Interviewer: What is the starting design, and how does it sit on its target?

Designer: It is an 87-residue helical minibinder against a PD-(D/E)XK endonuclease-like domain-containing protein from Bacteroidota. All structures and effects of sequence changes here come from computational prediction, not measurement.

Interviewer: The target sequence is: MPPVLKMVSGLRATARPVLEGVASNALTNADLVQKAATKAEAAIVGTGRFAGTAKHEYATALLERYQNIFGDRGLQFKVPFNNGLGNRGVLDVLDNANGIIYDWKFGYPGMPPAQLNMTQQMLKYQRNFGLPTQIVKP

The starting binder is: QYEDFFISLYAWLEALENGDNEEAYQLIKELLFFSPDYSGPTYYDEAIKKLKELYESVSDDEKAKKFLKDILDLFELEYDFFYKKRQ

Co-folded model of the target and the binder:
């Protein structure tokens, strides 16, 4: 008998409790958003503009998979907006379940999140969506 | 790093086989957030092969099959991003 068939039998018996544990995990949306940033920073070398773009792209792809694995959490990614009044842009992450906009900031050593959250970019997001923003550094 | 991922992967598979569900849960959390490095493409390739075998073997359990598919998608993303593009 192939080892895969033995493992299938064990997996069926134990996979459901693991799946239930994953579904009942206490990880918040903010936790997942943070973990994606931390992993992207560790995995991608560099601090320039191209590195920052790569980190955003990888963090987005990671967070999409995390949402699939840990359950639908109401996260949307790379959300374009244009209100027709000169306010346009693309959000990193929109958390519909908690009413929060997350923005990843790679390459800003020594700048506290509170300062980054007061930028014109973040104020634009807040005004357009009527939602708070939360800066996520890796 | 490479060895740490491999050790965790096989420990996770062993925990599943032994029915140690709490251990399996803790190990999958560690695996999902592991940071790969340059030396590790063979452990991702091996992990993906193992998970594909498991995925094909649980055809009548849709929840387990979906869970394995979601894990596979993550591992394939990381393999493609760090190792396939560097070849």
């Amino acid at each position: 008998m192939p080892p895969v068939l033995k493992m299938v039998s064990g997996l069926r018996a134990t996979a459901r409790p693991v799946l239930e544990g994953v579904a009942s995990n206490a990880l918040t949306n903010a936790d997942l958003v943070q973990k994606a940033a931390t992993k992207a920073e560790a995995a991608i070398v560099g601090t320039g503009r191209f590195a920052g773009t790569a980190k955003h792209e990888y963090a987005t792809a990671l967070l999409e998979r995390y949402q699939n694995i840990f359950g639908d959490r109401g996260l949307q990614f790379k959300v374009p907006f244009n209100n027709g009044l000169g306010n346009r842009g693309v959000l990193d992450v929109l958390d519909n379940a908690n009413g929060i906009i997350y923005d990843w900031k790679f390459g800003y050593p020594g700048m506290p999140p509170a300062q980054l959250n007061m930028t014109q970019q973040m104020l634009k997001y807040q005004r357009n969506f009527g939602l708070p923003t939360q800066i996520v550094k890796p | 790093q490479y060895e740490d991922f491999f050790i965790s992967l096989y420990a996770w598979l062993e925990a599943l086989e032994n029915g140690d569900n709490e251990e399996a849960y803790q190990l999958i959390k560690e695996l999902l957030f592991f940071s790969p490095d340059y030396s590790g493409p063979t452990y991702y390739d091996e992990a993906i092969k193992k998970l594909k075998e498991l995925y094909e073997s649980v055809s009548d359990d849709e929840k387990a099959k979906k869970f394995l598919k979601d894990i596979l998608d993550l591992f394939e993303l990381e393999y493609d991003f760090f190792y396939k593009k560097r070849q």

Which parts meet?

Designer: Mainly the binder's second and fourth helices. Along the fourth, Phe67 rests on target Leu19, Leu74 and Leu77 lie against the target helix running from Tyr58 to Ile69, and Glu78 forms a salt bridge with target Lys39. From the second, Leu32 and Phe33 meet target Phe70 and Lys35, respectively.

Interviewer: What does F67E do in the fourth helix?

Designer: It ranks far lower. Binder Phe67 covers target Leu19, whereas the glutamate variant has no reliable pose. Putting a charge against a hydrophobic patch is probably costly.

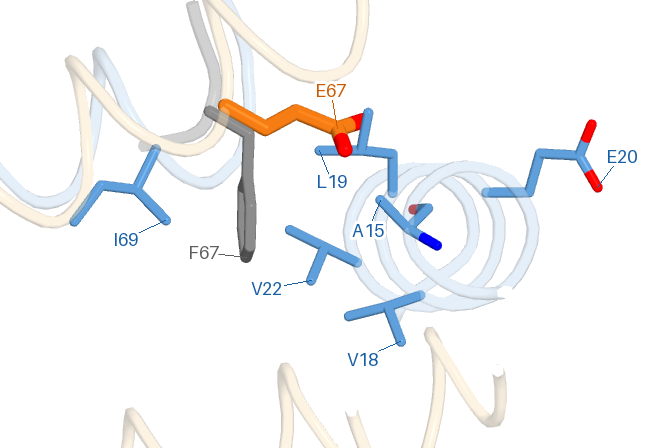
F67E overlaid on the earlier pose near target Ala15, Val18 and Leu19, with the old side chain gray, the new orange and target residues blue. Here and below, any dashes link polar atoms that lie close in one sampled model; the text follows the consensus of the predictions, so the two can differ.

Interviewer: And A64K, a turn earlier in that helix?

Designer: It is predicted to destabilize the complex severely. Binder Ala64 makes no consistent target contact, and the lysine variant cannot be placed with confidence. The contacts don't explain this, though a long, charged side chain may not fit there.

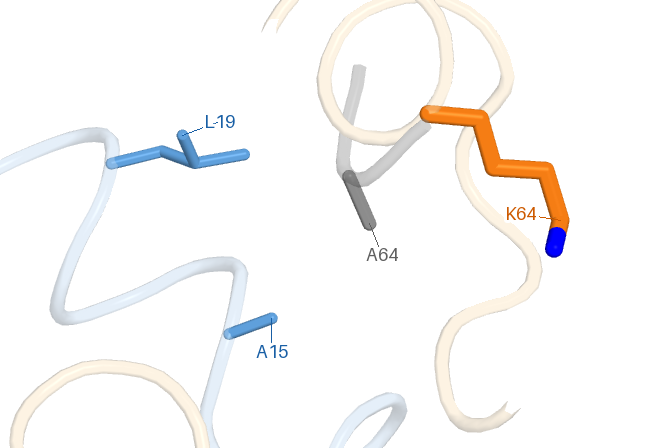
A64K overlaid on the earlier pose, beside target Ala15 and Leu19.

Interviewer: What about L54F in the third helix?

Designer: The change is predicted to be neutral, so the incumbent, the best design so far, stays. Binder Leu54 only grazes target Val8, while phenylalanine lies against Val4, Met7, Val8 and Leu11 in a shifted pose. More hydrophobic contact does not automatically improve a design.

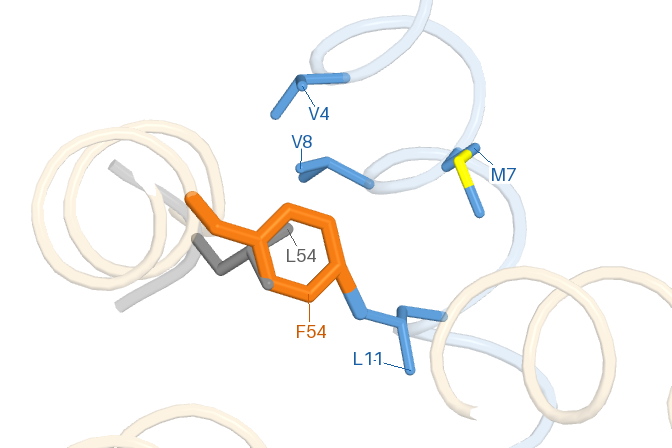
L54F with target Val4, Met7, Val8 and Leu11.

Interviewer: How does I28L fare in the second helix?

Designer: It ranks higher and becomes the incumbent. Binder Ile28 has no lasting target contact, and leucine just brushes target Leu19. The pose shifts, bringing binder Lys29 against target Leu27. Leucine generally suits helices better, and the gain may owe more to that repositioning than to its own light touch.

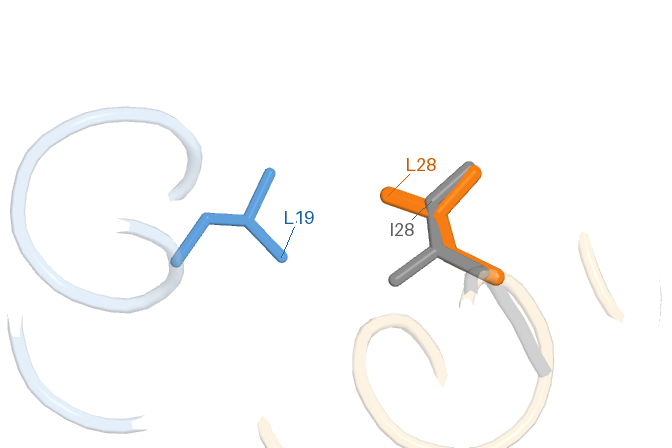
I28L beside target Leu19.

Interviewer: What happens with F33Q, at the end of that helix?

Designer: Predicted affinity is lower. In the incumbent, binder Phe33 nestles among target Leu27, Leu32, Lys35, Tyr66 and Phe70. Glutamine keeps only a faint touch on Lys35, the pose moves, and binder Leu32 loses its backbone hydrogen bond to target Lys39. A polar amide seems a poor filler for this largely hydrophobic pocket.

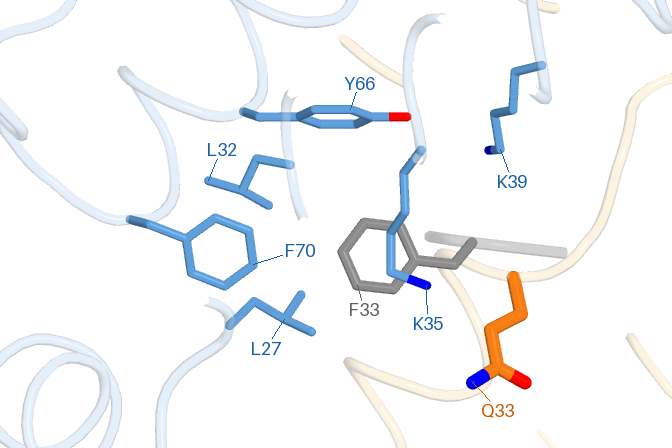
F33Q with target Leu27, Leu32, Lys35, Tyr66 and Phe70.

Interviewer: F67Y adds a hydroxyl to the binder's ring. What follows?

Designer: The variant ranks far below the incumbent. Binder Phe67 sits against target Leu11, Ala15 and Leu19, but tyrosine yields no dependable pose. The patch may offer neither room nor a hydrogen-bond partner for the hydroxyl.

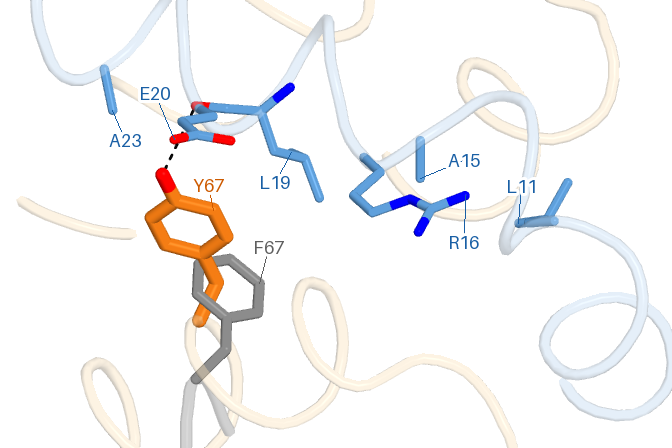
F67Y near target Leu11, Ala15 and Leu19.

Interviewer: And K85R, near the binder's C-terminus?

Designer: This is predicted to be beneficial, and it is carried forward. Binder Lys85 lies against target Ala43 and Val45, while arginine only skims Ile44 and Val45. Binder Tyr25 and Tyr38 also lose their contacts with target Val22 and Ala43, respectively. The charge is unchanged, and the contacts don't account for the gain.

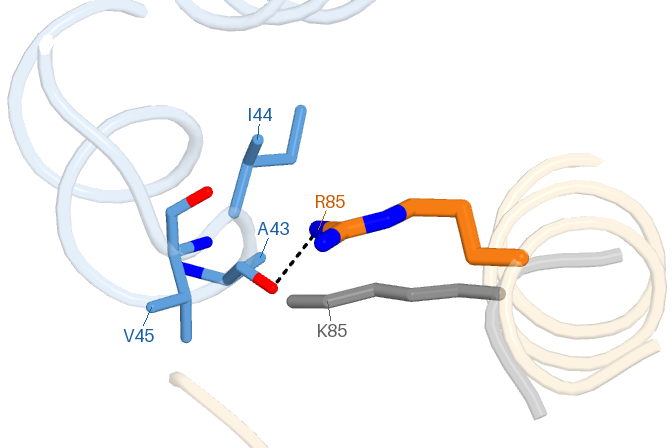
K85R near target Ala43, Ile44 and Val45, with the old binder overlaid on the new pose.

Interviewer: What does F67I give?

Designer: A large drop in predicted affinity. In the incumbent, binder Phe67 spans target Leu11, Ala15 and Val18, whereas isoleucine meets only Leu19. Taken with glutamate and tyrosine, this suggests that the site needs a broad, flat and wholly nonpolar side chain.

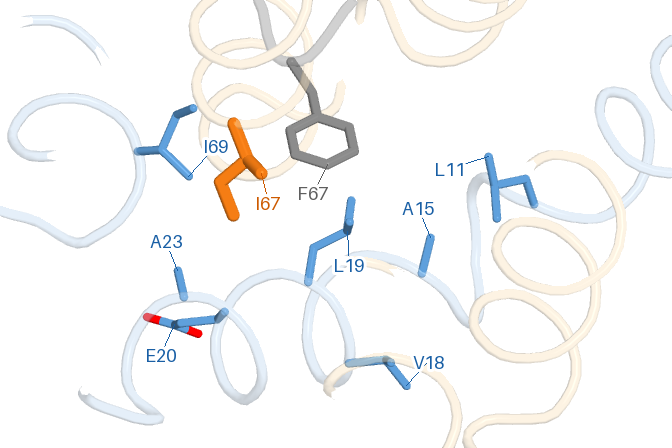
F67I with target Leu11, Ala15, Val18 and Leu19.

Interviewer: How about L54I?

Designer: It ranks lower. Binder Leu54 contacts target Met7, isoleucine contacts Val8 instead, and binder Leu16 picks up target Thr14. That exchange explains little. Since phenylalanine is tolerated, the trouble may be isoleucine's branching close to the helical backbone.

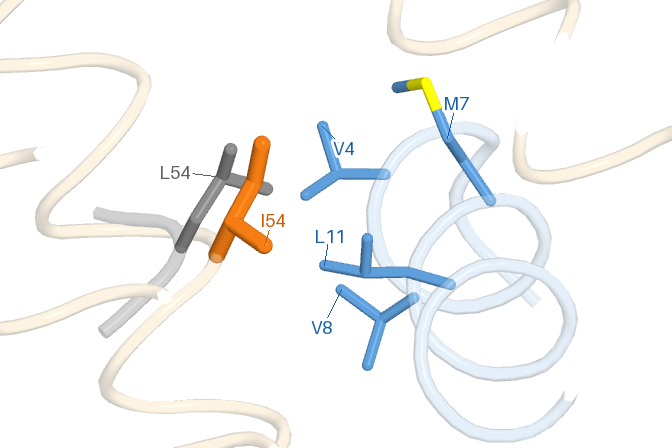
L54I with target Val4, Met7, Val8 and Leu11.

Interviewer: E78D shortens an acidic side chain. How does it compare?

Designer: It is predicted to be deleterious. Binder Glu78 pairs with target Lys39 and touches Leu62. Aspartate keeps the salt bridge and hydrogen-bonds to target Tyr58, but gives up Leu62. Elsewhere, binder Tyr25 gains target Gly21 and Val22, binder Leu32 gains a backbone hydrogen bond to target Tyr66, and binder Lys29 leaves target Leu27. Glutamate's reach and greater helix preference may matter alongside its charge.

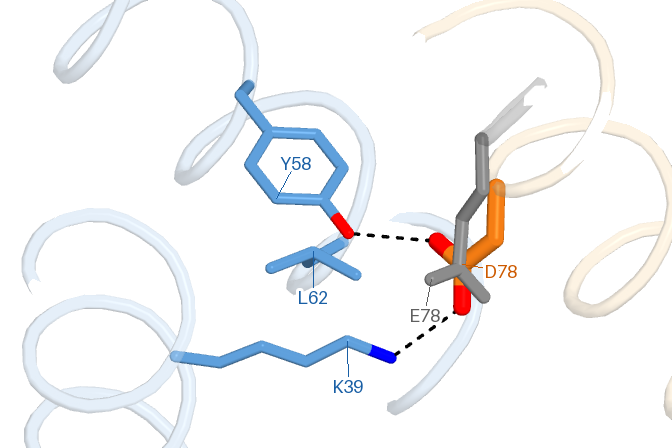
E78D with target Lys39, Tyr58 and Leu62.

Interviewer: What do Y10I, L16V and K29M do together?

Designer: They are predicted to stabilize the complex, giving a new incumbent. Binder Ile10 reaches target Leu5, where tyrosine had no regular contact. Binder Val16 lightly touches target Leu11, Thr14 and Val18, replacing leucine's packing against Gly10 and Leu11. Binder Met29 meets target Phe70, where lysine met Leu27.

As the pose shifts, binder Tyr25 settles on target Gly21 and Val22, and binder Leu31 makes a backbone hydrogen bond to target Lys39. Binder Leu32 and Glu78 lose target Ile69 and Leu62, respectively. The new hydrophobic pairings may help, but no single change can be credited.

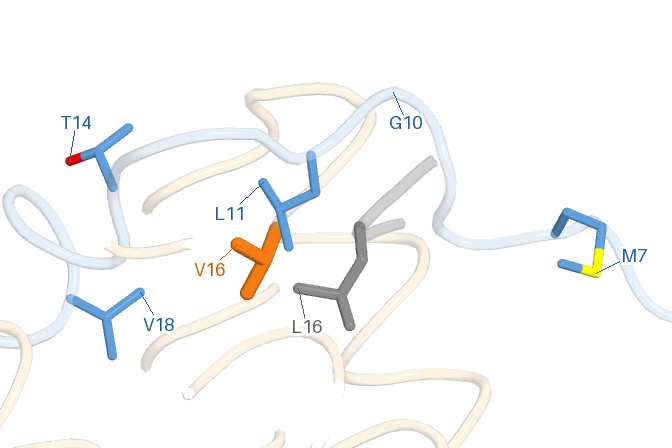
L16V with target Gly10, Leu11, Thr14 and Val18.

Interviewer: And F34V, in the loop after the second helix?

Designer: It ranks about level, and the incumbent stays. Either side chain makes only glancing contact with target Lys39. Binder Val16 and Val58 gain contacts with target Thr14 and Arg12, respectively, to no clear benefit. This ring, unlike its neighbor, appears dispensable.

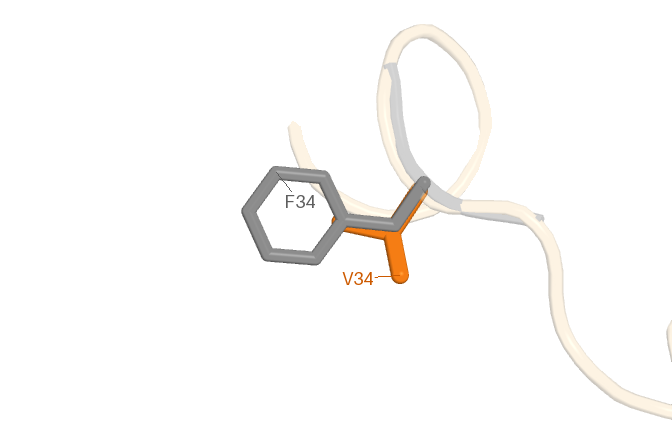
F34V, with no target residue close enough to be drawn.

Interviewer: What comes of combining K63D, L74T and F81Y?

Designer: Predicted affinity is much lower, and no trustworthy pose emerges. In the incumbent, binder Lys63 lies against target Arg16 despite their like charges, Leu74 contacts target Arg65 and Ile69, and Phe81 contacts target Ile44, Glu57 and Tyr58. Aspartate could relieve the repulsion, but the other changes add polarity to packed positions. Their separate effects cannot be told apart.

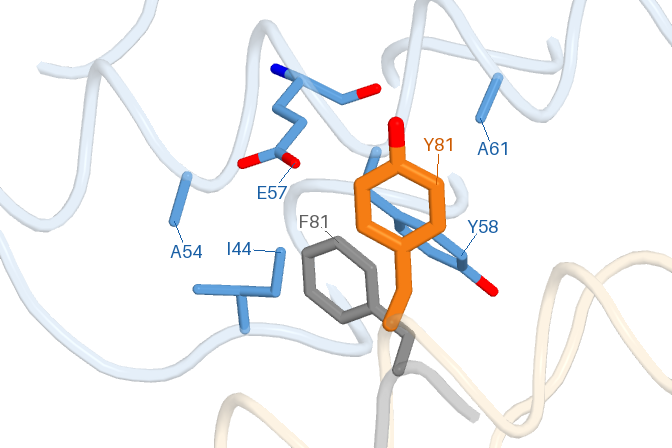
F81Y overlaid on the earlier pose, near target Ile44, Glu57 and Tyr58.

Interviewer: How does L32I turn out?

Designer: It ranks below the incumbent. Binder Leu32 makes backbone hydrogen bonds to target Lys39 and Tyr66 and leans on Phe70. Isoleucine touches Tyr66, Ile69 and Phe70, but keeps only the bond to Lys39. Binder Leu31 loses its own bond to that lysine, and binder Ser35 and Lys63 part from target Ala42 and Arg16, respectively. The different branching may disturb the backbone at this helix end.

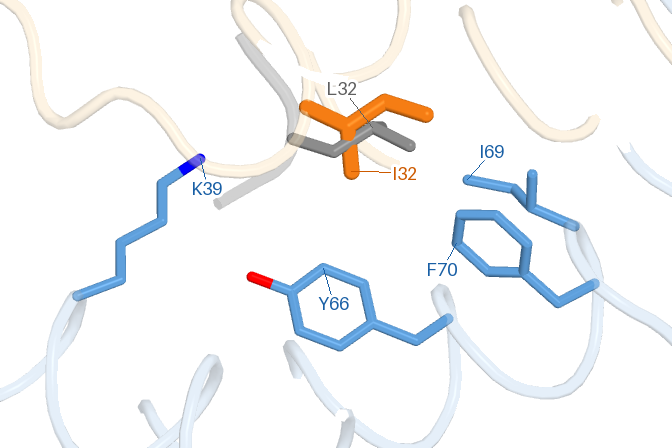
L32I with target Lys39, Tyr66, Ile69 and Phe70.

Interviewer: What is the result of F33E?

Designer: It is predicted to be strongly deleterious. Glutamate forms a salt bridge with target Lys35 but abandons the ring's packing against target Leu27, Leu32, Tyr66 and Phe70. In the shifted pose, binder Leu9 and Trp12 find new hydrophobic contacts, while binder Asn21 and Tyr25 leave the target helix around Pro17 to Val22. As with glutamine, vacating the pocket is the likely cost, and an ion pair doesn't repay it.

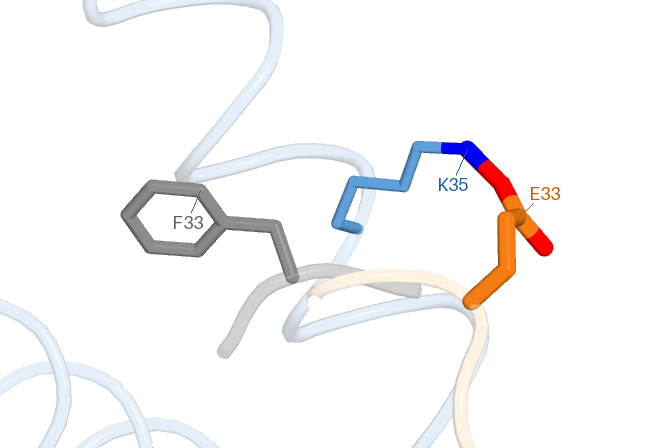
F33E beside target Lys35, with the old binder overlaid on the new pose.

Interviewer: What about L74H?

Designer: The variant ranks much lower. Binder Leu74 covers target Arg65 and Ile69. Histidine stays against Arg65 and hydrogen-bonds to it, but loses Ile69. The pose moves, with gains including a salt bridge from binder Asp60 to target Arg12, while binder Asn21, Tyr25 and Leu31 lose contacts. Nonpolar packing seems to matter here, which would also fit the variant containing L74T.

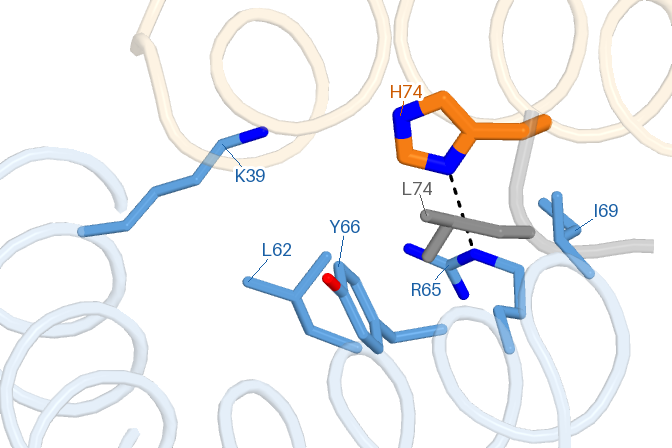
L74H with target Arg65, Tyr66 and Ile69.

Interviewer: And Y38K, F67Y and L68K together?

Designer: They are predicted to destabilize the complex greatly, leaving no credible pose. In the incumbent, binder Tyr38 grazes target Lys39 and Tyr58, Phe67 covers target Ala15, Val18, Leu19 and Val22, and Leu68 touches target Ala15. F67Y alone is very damaging in an earlier design and could suffice here, so the lysines' effects remain unknown.

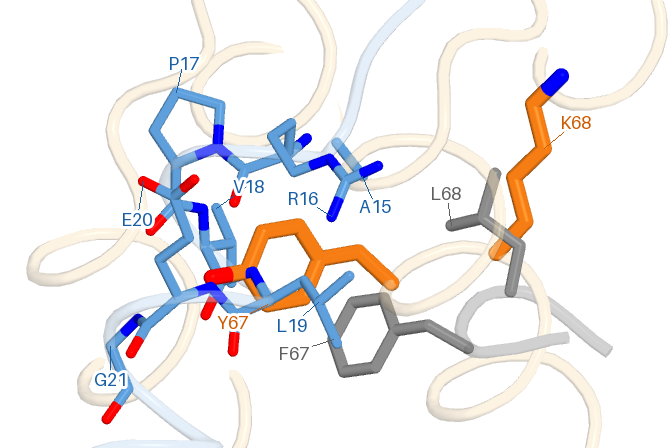
F67Y and L68K overlaid on the earlier pose, near target Ala15, Val18 and Leu19.

Interviewer: Which design is best overall?

Designer: The one carrying I28L, K85R, Y10I, L16V and K29M. It ranks far higher than the start and has a confidently predicted interface, though whether it really binds is unknown.

Its sequence is: QYEDFFISLIAWLEAVENGDNEEAYQLLMELLFFSPDYSGPTYYDEAIKKLKELYESVSDDEKAKKFLKDILDLFELEYDFFYKRRQ

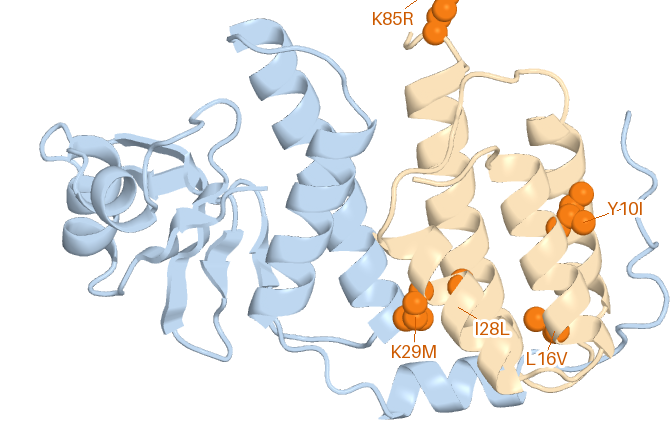
The whole final complex, with the target pale blue, the binder pale orange and side chains that differ from the start as orange spheres.

Interviewer: What does this target want from a binder?

Designer: The predictions favor well-fitted hydrophobic anchors. Binder position 67 wants phenylalanine against target Ala15, Val18, Leu19 and Val22. Position 33 wants a large nonpolar side chain, here phenylalanine, in the pocket by target Leu27, Tyr66 and Phe70. Leucine is preferred at 74, against target Arg65 and Ile69, and at 32, whose backbone bonds to target Lys39 and Tyr66. Position 78 does better with glutamate than aspartate opposite target Lys39. Binder Leu77, Phe81 and Phe82 extend the packing around target Tyr58, though none is varied alone.

At the binder's edges, the predictions favor Leu28, Arg85, and Ile10, Val16 and Met29 as a set, while positions 34 and 54 allow some latitude. They disfavor polar or charged replacements at the anchors, lysine at 64, and isoleucine at 32, 54 or 67. Above all, they argue against trading close hydrophobic packing for a new hydrogen bond or salt bridge.